# Exploring a nanobody interface with LolD 2

The target was the bacterial lipoprotein-releasing system ATP-binding protein LolD 2.

Target sequence: MTLPLVEARSLSKSFGEGELASQVLKRLSFDINAGERVALVGPSGSGKSTLLAVLGTLLGATSGDLRILGQPMIGLPEAELARFRNRNLGFVFQFHHLLPDFTALENVLFPAAAGKGRETRLMRERARALLVRVGLEDRVDYGARKLSGGQKQRVALARALINRPALVLADEPTGNLDSGPAEQVMNLLGEINAEDGTTFLISTHDAAVAARCTRRMELLDGRLVGQDPAD

Starting nanobody, numbered sequentially along the chain: QVQLVESGGGSVQAGGSLRLSCAASGVTFSSAIMGWFRQAPGKQREFVAAILPNSYITYYADSVKGRFTITRDNAKNTMYLQMDSLKPEDTAVYYCNAILELPGGEYESYWGQGTQVTVSS

Folding the sequences together gives this model.
Amino acid sequence: MTLPLVEARSLSKSFGEGELASQVLKRLSFDINAGERVALVGPSGSGKSTLLAVLGTLLGATSGDLRILGQPMIGLPEAELARFRNRNLGFVFQFHHLLPDFTALENVLFPAAAGKGRETRLMRERARALLVRVGLEDRVDYGARKLSGGQKQRVALARALINRPALVLADEPTGNLDSGPAEQVMNLLGEINAEDGTTFLISTHDAAVAARCTRRMELLDGRLVGQDPAD
Amino acid sequence: QVQLVESGGGSVQAGGSLRLSCAASGVTFSSAIMGWFRQAPGKQREFVAAILPNSYITYYADSVKGRFTITRDNAKNTMYLQMDSLKPEDTAVYYCNAILELPGGEYESYWGQGTQVTVSS
């Protein structure tokens, strides 16, 4: 019996203080196993982005328990969270957040955990291989401004993978793309999951995107109102 | 109107520290990629550090890794650069940069007026 990659128990998140506090996540309990593609579905304002940020260690939970790779996350010092995040988690956002004055290759390399001088060549080779893998072999040295929106998002996917994360958190990863480029990004996520076993948690309000995942978790007004069993 | 106002520059001896601030107004700060660039006399403006919007993910130029730390406080619309172990080659005017991603993947970029940092040996 293997431990879940993500284990959340009564996980809650509130913003503000006192009478102005707003509870966005309301006692969420769930597991995510290694190798899954999980769709986090629900309408705008349901708390999907907040949940991804909490699981991504970008926001602290207000209460509850969270374990990722067996490690408790709540109460860790920020320096330890930052190291854990850099080594184990990848992020794909609706907006690509590429730095416009840098090449595709340079953008993929920015999160590289081992920015040591002598190992820099190996990370550059990996970044190039990831760009080939996302179909951008002819664009490795292109400035980010020259890439299409779909190409920029594929660079962002390569960037998310540079440190070989156990879990990739994708927040509406195709929400700013037309249907053709969106299909290409989702095909790549599926290929990476199948070939590498990388776990994906993908937030979306799009039924076609959710259908590409192996199971769903449904969020409404900060509560899980339905979920397929983890397996 | 977007305004970016840097502060915290000054003169220090090598090995010293400074903390720069960039106060932003007229921009959706929480959606912006925030960054620091610098320009030494007679040289091209160069990248120092960037911090992504909602993720607090940070990037650094190799020349400053381990010595500089970029942070942001979205509640105060302010970005910071902690500069430790300063070297004479860090002497430059430091510029705050805000980058907004528009629909369709285009960018808008805004710059502050700069703050002088001088590191003497």
């Amino acid at each position: 019996m293997t431990l879940p990659l993500v284990e959340a128990r009564s996980l809650s998140k509130s913003f503000g203080e006192g009478e102005l506090a707003s509870q966005v996540l309301k006692r969420l309990s769930f597991d995510i196993n290694a190798g899954e593609r999980v769709a986090l579905v629900g309408p705008s304002g349901s708390g999907k982005s907040t949940l991804l940020a909490v699981l991504g260690t970008l926001l602290g939970a207000t209460s509850g328990d969270l374990r990722i790779l067996g490690q408790p996350m709540i109460g860790l010092p920020e320096a330890e969270l930052a190291r854990f995040r850099n080594r184990n988690l990848g992020f794909v956002f609706q907006f690509h957040h590429l730095l416009p004055d840098f090449t595709a290759l340079e953008n993929v390399l920015f999160p590289a955990a081992a920015g040591k001088g002598r190992e820099t060549r190996l990370m550059r080779e990996r970044a190039r291989a990831l760009l080939v893998r996302v179909g951008l072999e002819d664009r490795v040295d292109y400035g980010a401004r020259k890439l299409s929106g779909g190409q920029k998002q594929r660079v962002a996917l390569a960037r998310a993978l540079i440190n070989r994360p156990a879990l990739v958190l994708a927040d509406e990863p195709t929400g700013n793309l037309d249907s053709g480029p969106a299909e290409q990004v989702m095909n790549l996520l599926g290929e990476i999951n199948a070939e590498d076993g990388t776990t994906f948690l993908i937030s979306t309000h799009d039924a076609a995107v959710a259908a590409r995942c192996t199971r769903r978790m449904e969020l409404l007004d900060g509560r899980l109102v339905g979920q397929d069993p983890a397996d | 109107q977007v305004q970016l106002v840097e502060s915290g520059g000054g003169s220090v001896q090598a090995g010293g520290s400074l903390r720069l601030s960039c106060a932003a107004s007229g921009v959706t700060f929480s959606s912006a990629i925030m960054g620091w660039f610098r320009q030494a006399p007679g040289k091209q403006r160069e990248f120092v550090a960037a911090i992504l919007p909602n993720s607090y993910i940070t990037y650094y130029a190799d020349s400053v890794k381990g010595r500089f730390t970029i942070t942001r406080d979205n509640a105060k619309n302010t970005m910071y650069l902690q500069m430790d172990s300063l070297k004479p080659e860090d002497t430059a005017v430091y510029y705050c940069n805000a980058i907004l991603e528009l629909p369709g993947g285009e960018y808008e970029s805004y710059w502050g007026q700069g703050t002088q940092v001088t590191v003497s040996s």

All the structures and binding outcomes described here were computed predictions, not experimental measurements.

## 1. Y56P/I99M/Y107D

The first variant, Y56P/I99M/Y107D, was expected to enhance affinity and became the baseline. In CDR2, Y56 had only grazed target L58, whereas proline nestled against it. In CDR3, methionine at 99 kept the contact with target P100 and also reached target L99.

Y107 had lain against target H96, P100 and R145 and hydrogen-bonded to the L98 backbone. Aspartate retained P100, hydrogen-bonded to R145 through its own backbone and formed a salt bridge with target K152. An acid plausibly suited this basic patch, although no single mutation could take the credit.

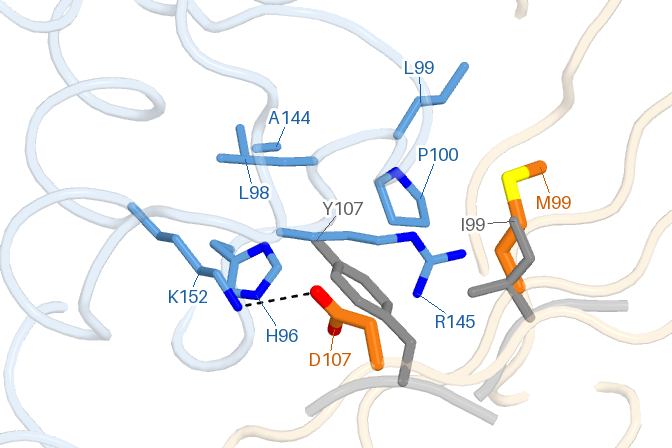
Y107D and I99M near target L99, P100, R145 and K152, with old side chains in gray, new ones in orange and target residues in blue. Here and below, any dashes link polar atoms that lie close in one sampled model; a bond that most other predictions lack is treated as absent in the text.

## 2. I57K/Y59F/S109Y

I57K/Y59F/S109Y was expected to reduce affinity sharply. In the baseline's CDR2, I57 rested against target L58 and F91, and Y59 against target L99, F110 and P111. Binder S109 only brushed target D101 and R145. The variant could not be placed reliably on the target, so its contacts were unknown. Putting charged lysine among hydrophobic side chains was one likely cost.

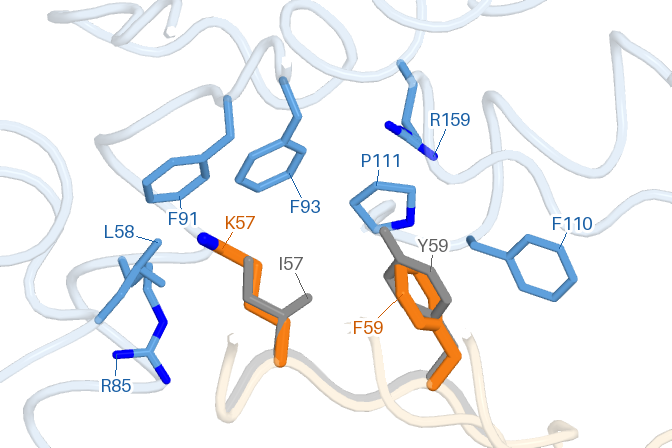
Y59F and I57K, overlaid on the baseline pose, near target L58, F91, F110 and P111.

## 3. P56G/E101D/P103S

A large reduction in affinity was also expected for P56G/E101D/P103S, which gave no trustworthy binding geometry. Binder E101 had lain along target F95 and H96 and hydrogen-bonded to H96, and the shorter aspartate may have fallen short. Binder P56 had touched target L58, while P103 had no lasting partner. Removing both prolines could also have loosened the loops.

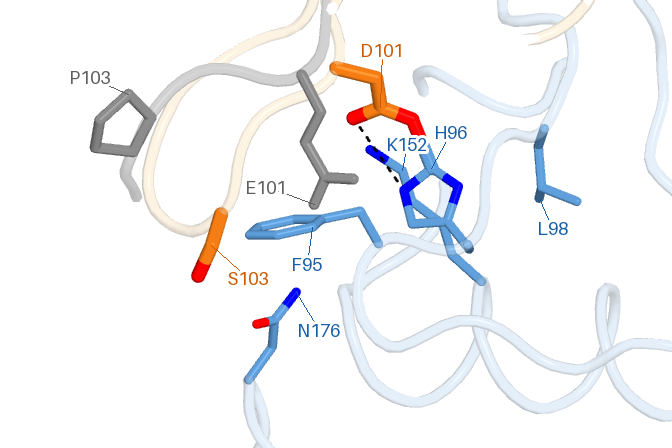
E101D and P103S near target F95, H96 and K152.

## 4. P56K/Y59R

The pair P56K/Y59R was expected to reduce affinity greatly, and its position on the target was uncertain. Both mutations put long, positively charged side chains where rings had met nonpolar surface: target L58 for position 56, and target L99, F110 and P111 for position 59. Burying charge there would probably have been costly.

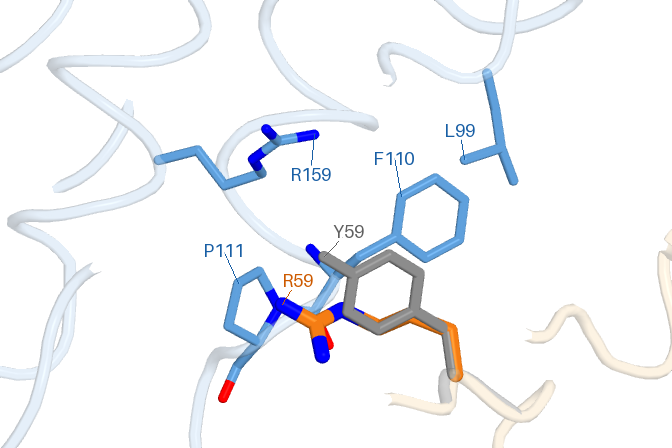
Y59R, superimposed on the baseline pose, beside target L99, F110, P111 and R159.

## 5. P53V/Y59V/S109L

With P53V/Y59V/S109L, affinity was again expected to fall steeply, and no convincing complex emerged. Binder P53 had sat against target H97, and leucine at 109 replaced a small polar residue near charged ones. Valine at 59 was hydrophobic, but perhaps lacked the shape and reach with which tyrosine covered target F110 and P111.

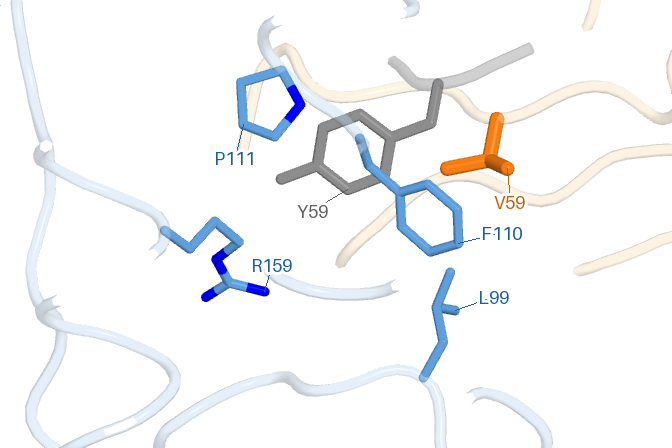
Y59V beside target L99, F110 and P111.

## 6. I33M/I57Y

I33M/I57Y was expected to reduce affinity substantially. Binder I33, in CDR1, had fitted against target H97 and L99, and I57 against target L58 and F91. With no dependable model of the complex, the cause remained open, but flexible methionine and bulky tyrosine may have matched these surfaces less well than compact, branched isoleucine.

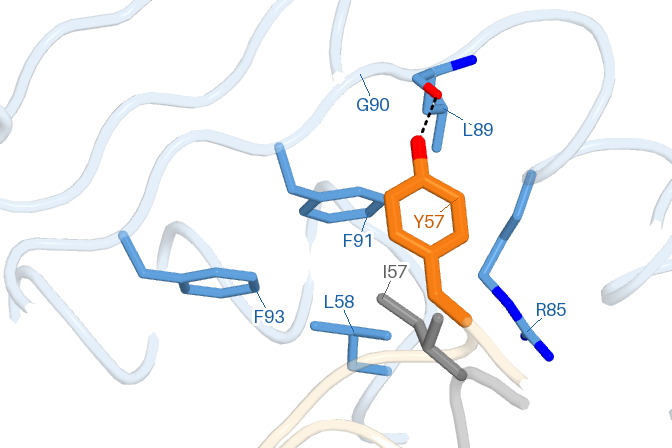
I57Y near target L58, R85, F91 and F93.

## 7. I57R/Y59W/D107N

For I57R/Y59W/D107N, the expectation was a severe reduction in affinity, with the binding mode unresolved. Arginine brought charge to the hydrophobic site beside target F91, and tryptophan needed more room than tyrosine beside target F110. Asparagine removed the charge behind the salt bridge to target K152. Any of these could have contributed.

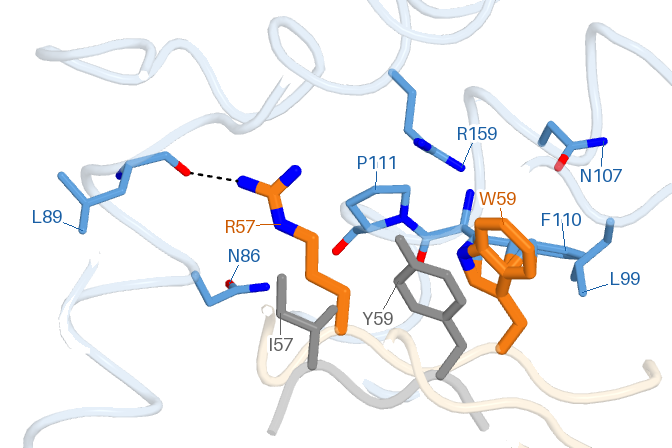
Y59W and I57R near target L99, F110, P111 and R159.

## 8. A50G/P53V/I57L

A50G/P53V/I57L was expected to reduce affinity markedly, and it too lacked a reliable placement. Binder A50 had just skimmed target L99, while P53 met target H97 and I57 met target L58 and F91. None of the mutations added charge or much bulk, which suggested that CDR2 depended on precise shape as well as hydrophobicity.

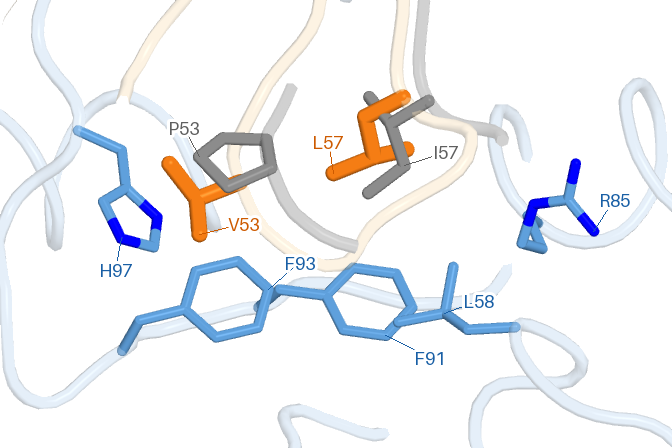
I57L and P53V near target L58, F91, F93 and H97.

## 9. M34F/P56L/L100N

M34F/P56L/L100N was expected to reduce affinity greatly. Leucine at 56 still touched target L58, and binder positions 34 and 100 had no persistent target contact before or after. Binder E101 drew away from the side of target H96, while A50 closed in on target L99. These modest shifts did not explain so large an effect, and strain within the nanobody was one possibility.

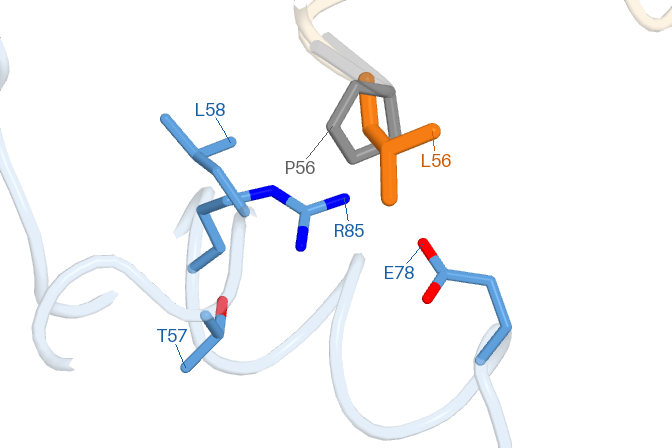
P56L near target T57, L58, E78 and R85.

## 10. S55T/E106G/S109T

S55T/E106G/S109T was expected to enhance affinity, and all three mutations were carried forward. Binder S55 had scarcely reached target L58, but threonine, with its extra methyl group, settled against both L58 and F93. At 109, threonine turned a glancing contact with target R145 into a hydrogen bond.

Binder D107 switched its salt bridge from target K152 to R145, while position 106 stayed clear of the target. The gain may have come from better filling near F93 and a polar network centered on R145.

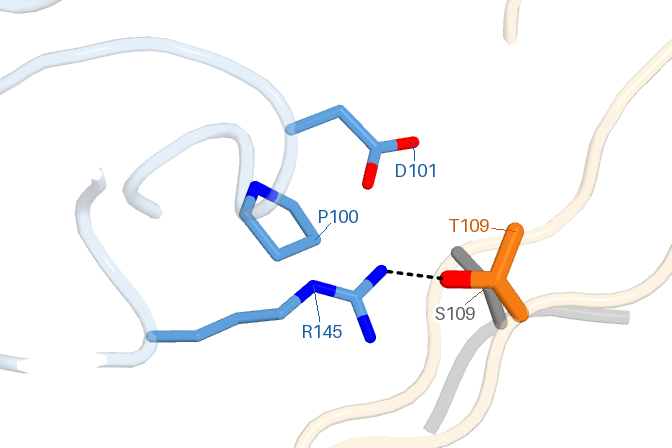
S109T beside target P100, D101 and R145.

## 11. T55S/P56L/G106E

Relative to this new baseline, T55S/P56L/G106E was expected to reduce affinity. Serine at 55 kept target L58 but lost F93, and leucine at 56 still met L58. The restored binder E106 barely reached target K152, and D107 moved its salt bridge back from R145 to K152. Binder E101 also lost a hydrogen bond to target H97. This supported a role for the F93 and R145 contacts, though the lost proline complicated the comparison.

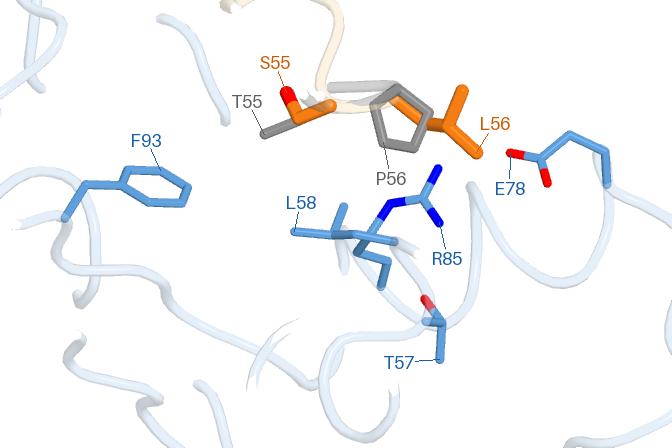
P56L and T55S near target L58, R85 and F93.

## 12. M99I/G104S

An enhancement of affinity was expected from M99I/G104S, which became the baseline. The restored isoleucine touched target P100 just as methionine had, and binder position 104 remained without a stable partner. Binder A50 gained contact with target L99 as Y59 lost it, and E101 gave up its interactions with target H96. The contacts offered no clear explanation, although both new residues were less flexible and may have steadied CDR3.

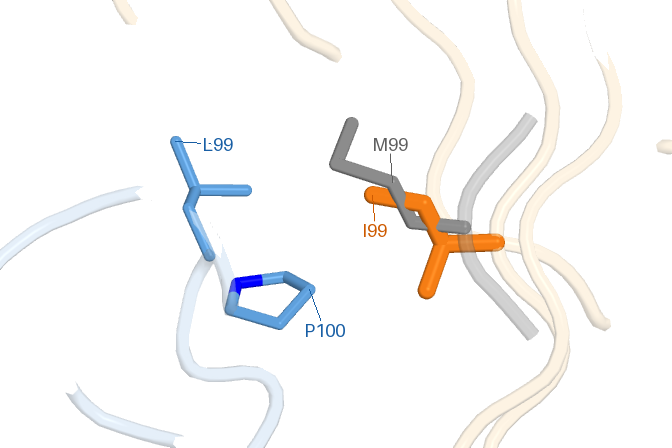
M99I beside target L99 and P100.

## 13. Y59R/G105V/D107E

Y59R/G105V/D107E was expected to reduce affinity drastically, and no credible arrangement was found. Arginine again replaced the aromatic partner of target F110 and P111. Binder G105 had hydrogen-bonded through its backbone to target K152, in a conformation that valine might not tolerate. Glutamate at 107 kept the charge, but its added length could have misaligned the salt bridge to target R145.

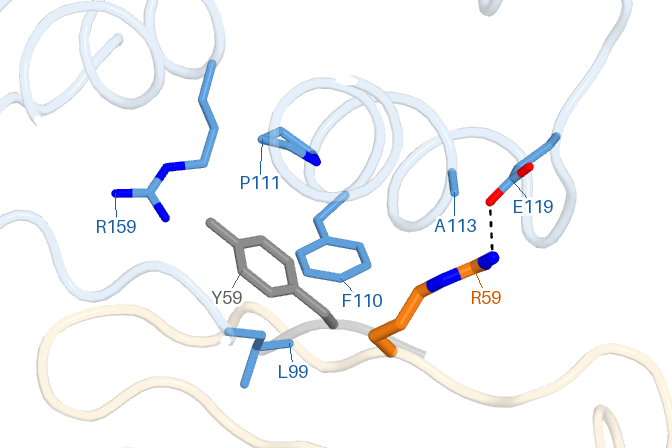
Y59R near target L99, F110, P111 and R159.

## 14. L52D/Y59W/G105F

Affinity was expected to drop heavily with L52D/Y59W/G105F, whose binding position was also in doubt. Aspartate replaced the nonpolar side chain that binder L52 had laid against target H97. The other mutations added bulk beside target F110 and at the glycine that bonded to target K152, so crowding may have contributed.

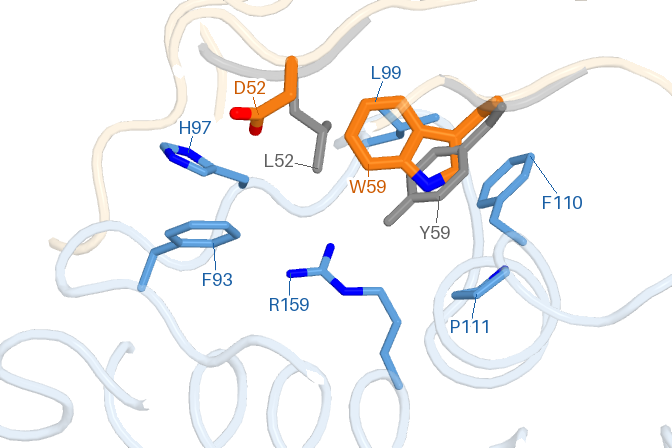
Y59W and L52D, mapped onto the baseline pose, near target F93, H97, F110 and P111.

## 15. L52S/T55Y/Y59W

L52S/T55Y/Y59W was expected to reduce affinity by a wide margin. Tyrosine at 55 kept target L58 and F93, reached target A53, and hydrogen-bonded to target D171 and the S49 backbone. However, serine at 52 hardly touched target H97, and tryptophan at 59 held F110 but lost P111. Binder F37 also left target F102, and T109 lost its bond to target R145. The new contacts apparently could not offset losses spread across the interface.

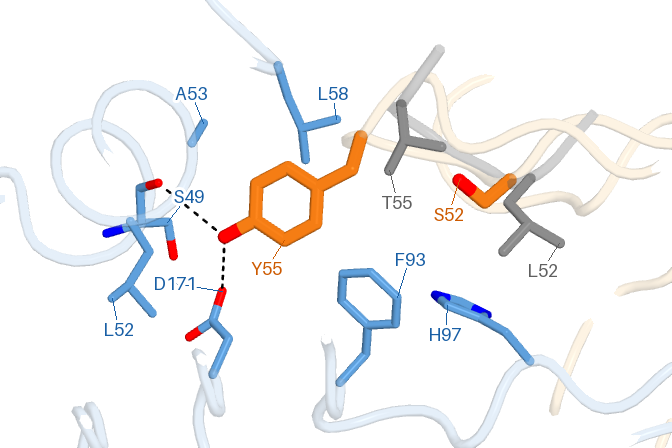
T55Y and L52S near target S49, L58, F93, H97 and D171.

## 16. I33H/P56L

I33H/P56L was expected to reduce affinity strongly and yielded no reliable complex. Histidine placed a polar ring where binder I33 had met target H97 and L99. Leucine at 56 had been able to reach target L58 in earlier variants, yet every replacement of this proline accompanied a predicted loss, hinting that it helped shape CDR2.

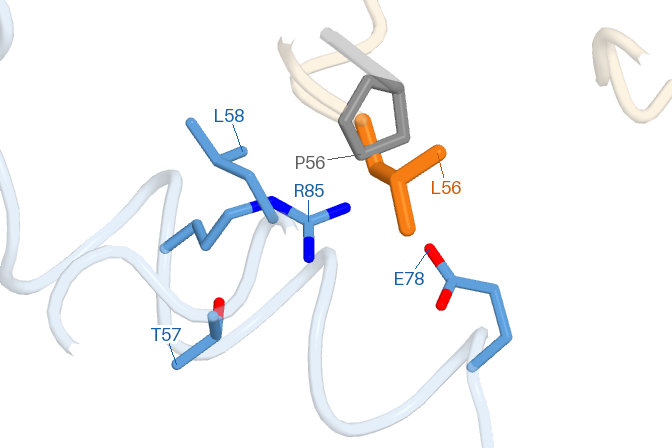
P56L beside target L58, E78 and R85.

## What the predictions favored

The best design was variant 12, which carried S55T/Y56P/G104S/E106G/Y107D/S109T relative to the start. It was expected to enhance affinity greatly over the starting nanobody, and its interface was modelled with confidence.

Best sequence: QVQLVESGGGSVQAGGSLRLSCAASGVTFSSAIMGWFRQAPGKQREFVAAILPNTPITYYADSVKGRFTITRDNAKNTMYLQMDSLKPEDTAVYYCNAILELPSGGDETYWGQGTQVTVSS

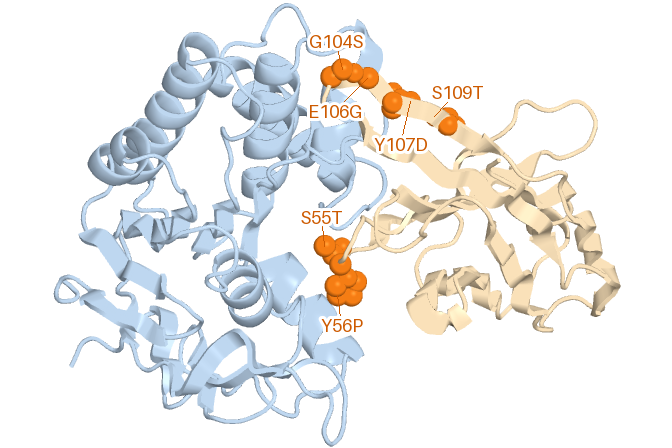
The whole final complex, with the target in pale blue, the binder in pale orange and side chains that differ from the start as orange spheres.

The predictions favored a closely fitted, largely hydrophobic center. Binder T55, P56 and I57 supplied compact side chains for the patch formed by target L58, F91 and F93. Nonpolar I33, L52 and P53 surrounded target H97, and I99 met target P100. Aromatic Y59 covered target F110 and P111, while the binder's framework phenylalanines, F37 and F47, together engaged target L99, F102 and F110.

Around this center, the favored contacts were polar: a long acid at binder 101 for target H97, glycine at 105 for a backbone bond to target K152, and aspartate at 107 with threonine at 109 for target R145.

The predictions argued against charge on the hydrophobic patches, bulk at binder 105, and replacing I33, L52, P53, P56, I57 or Y59, even with similar residues. Because mutations always came in groups, these preferences remained inferences about individual positions.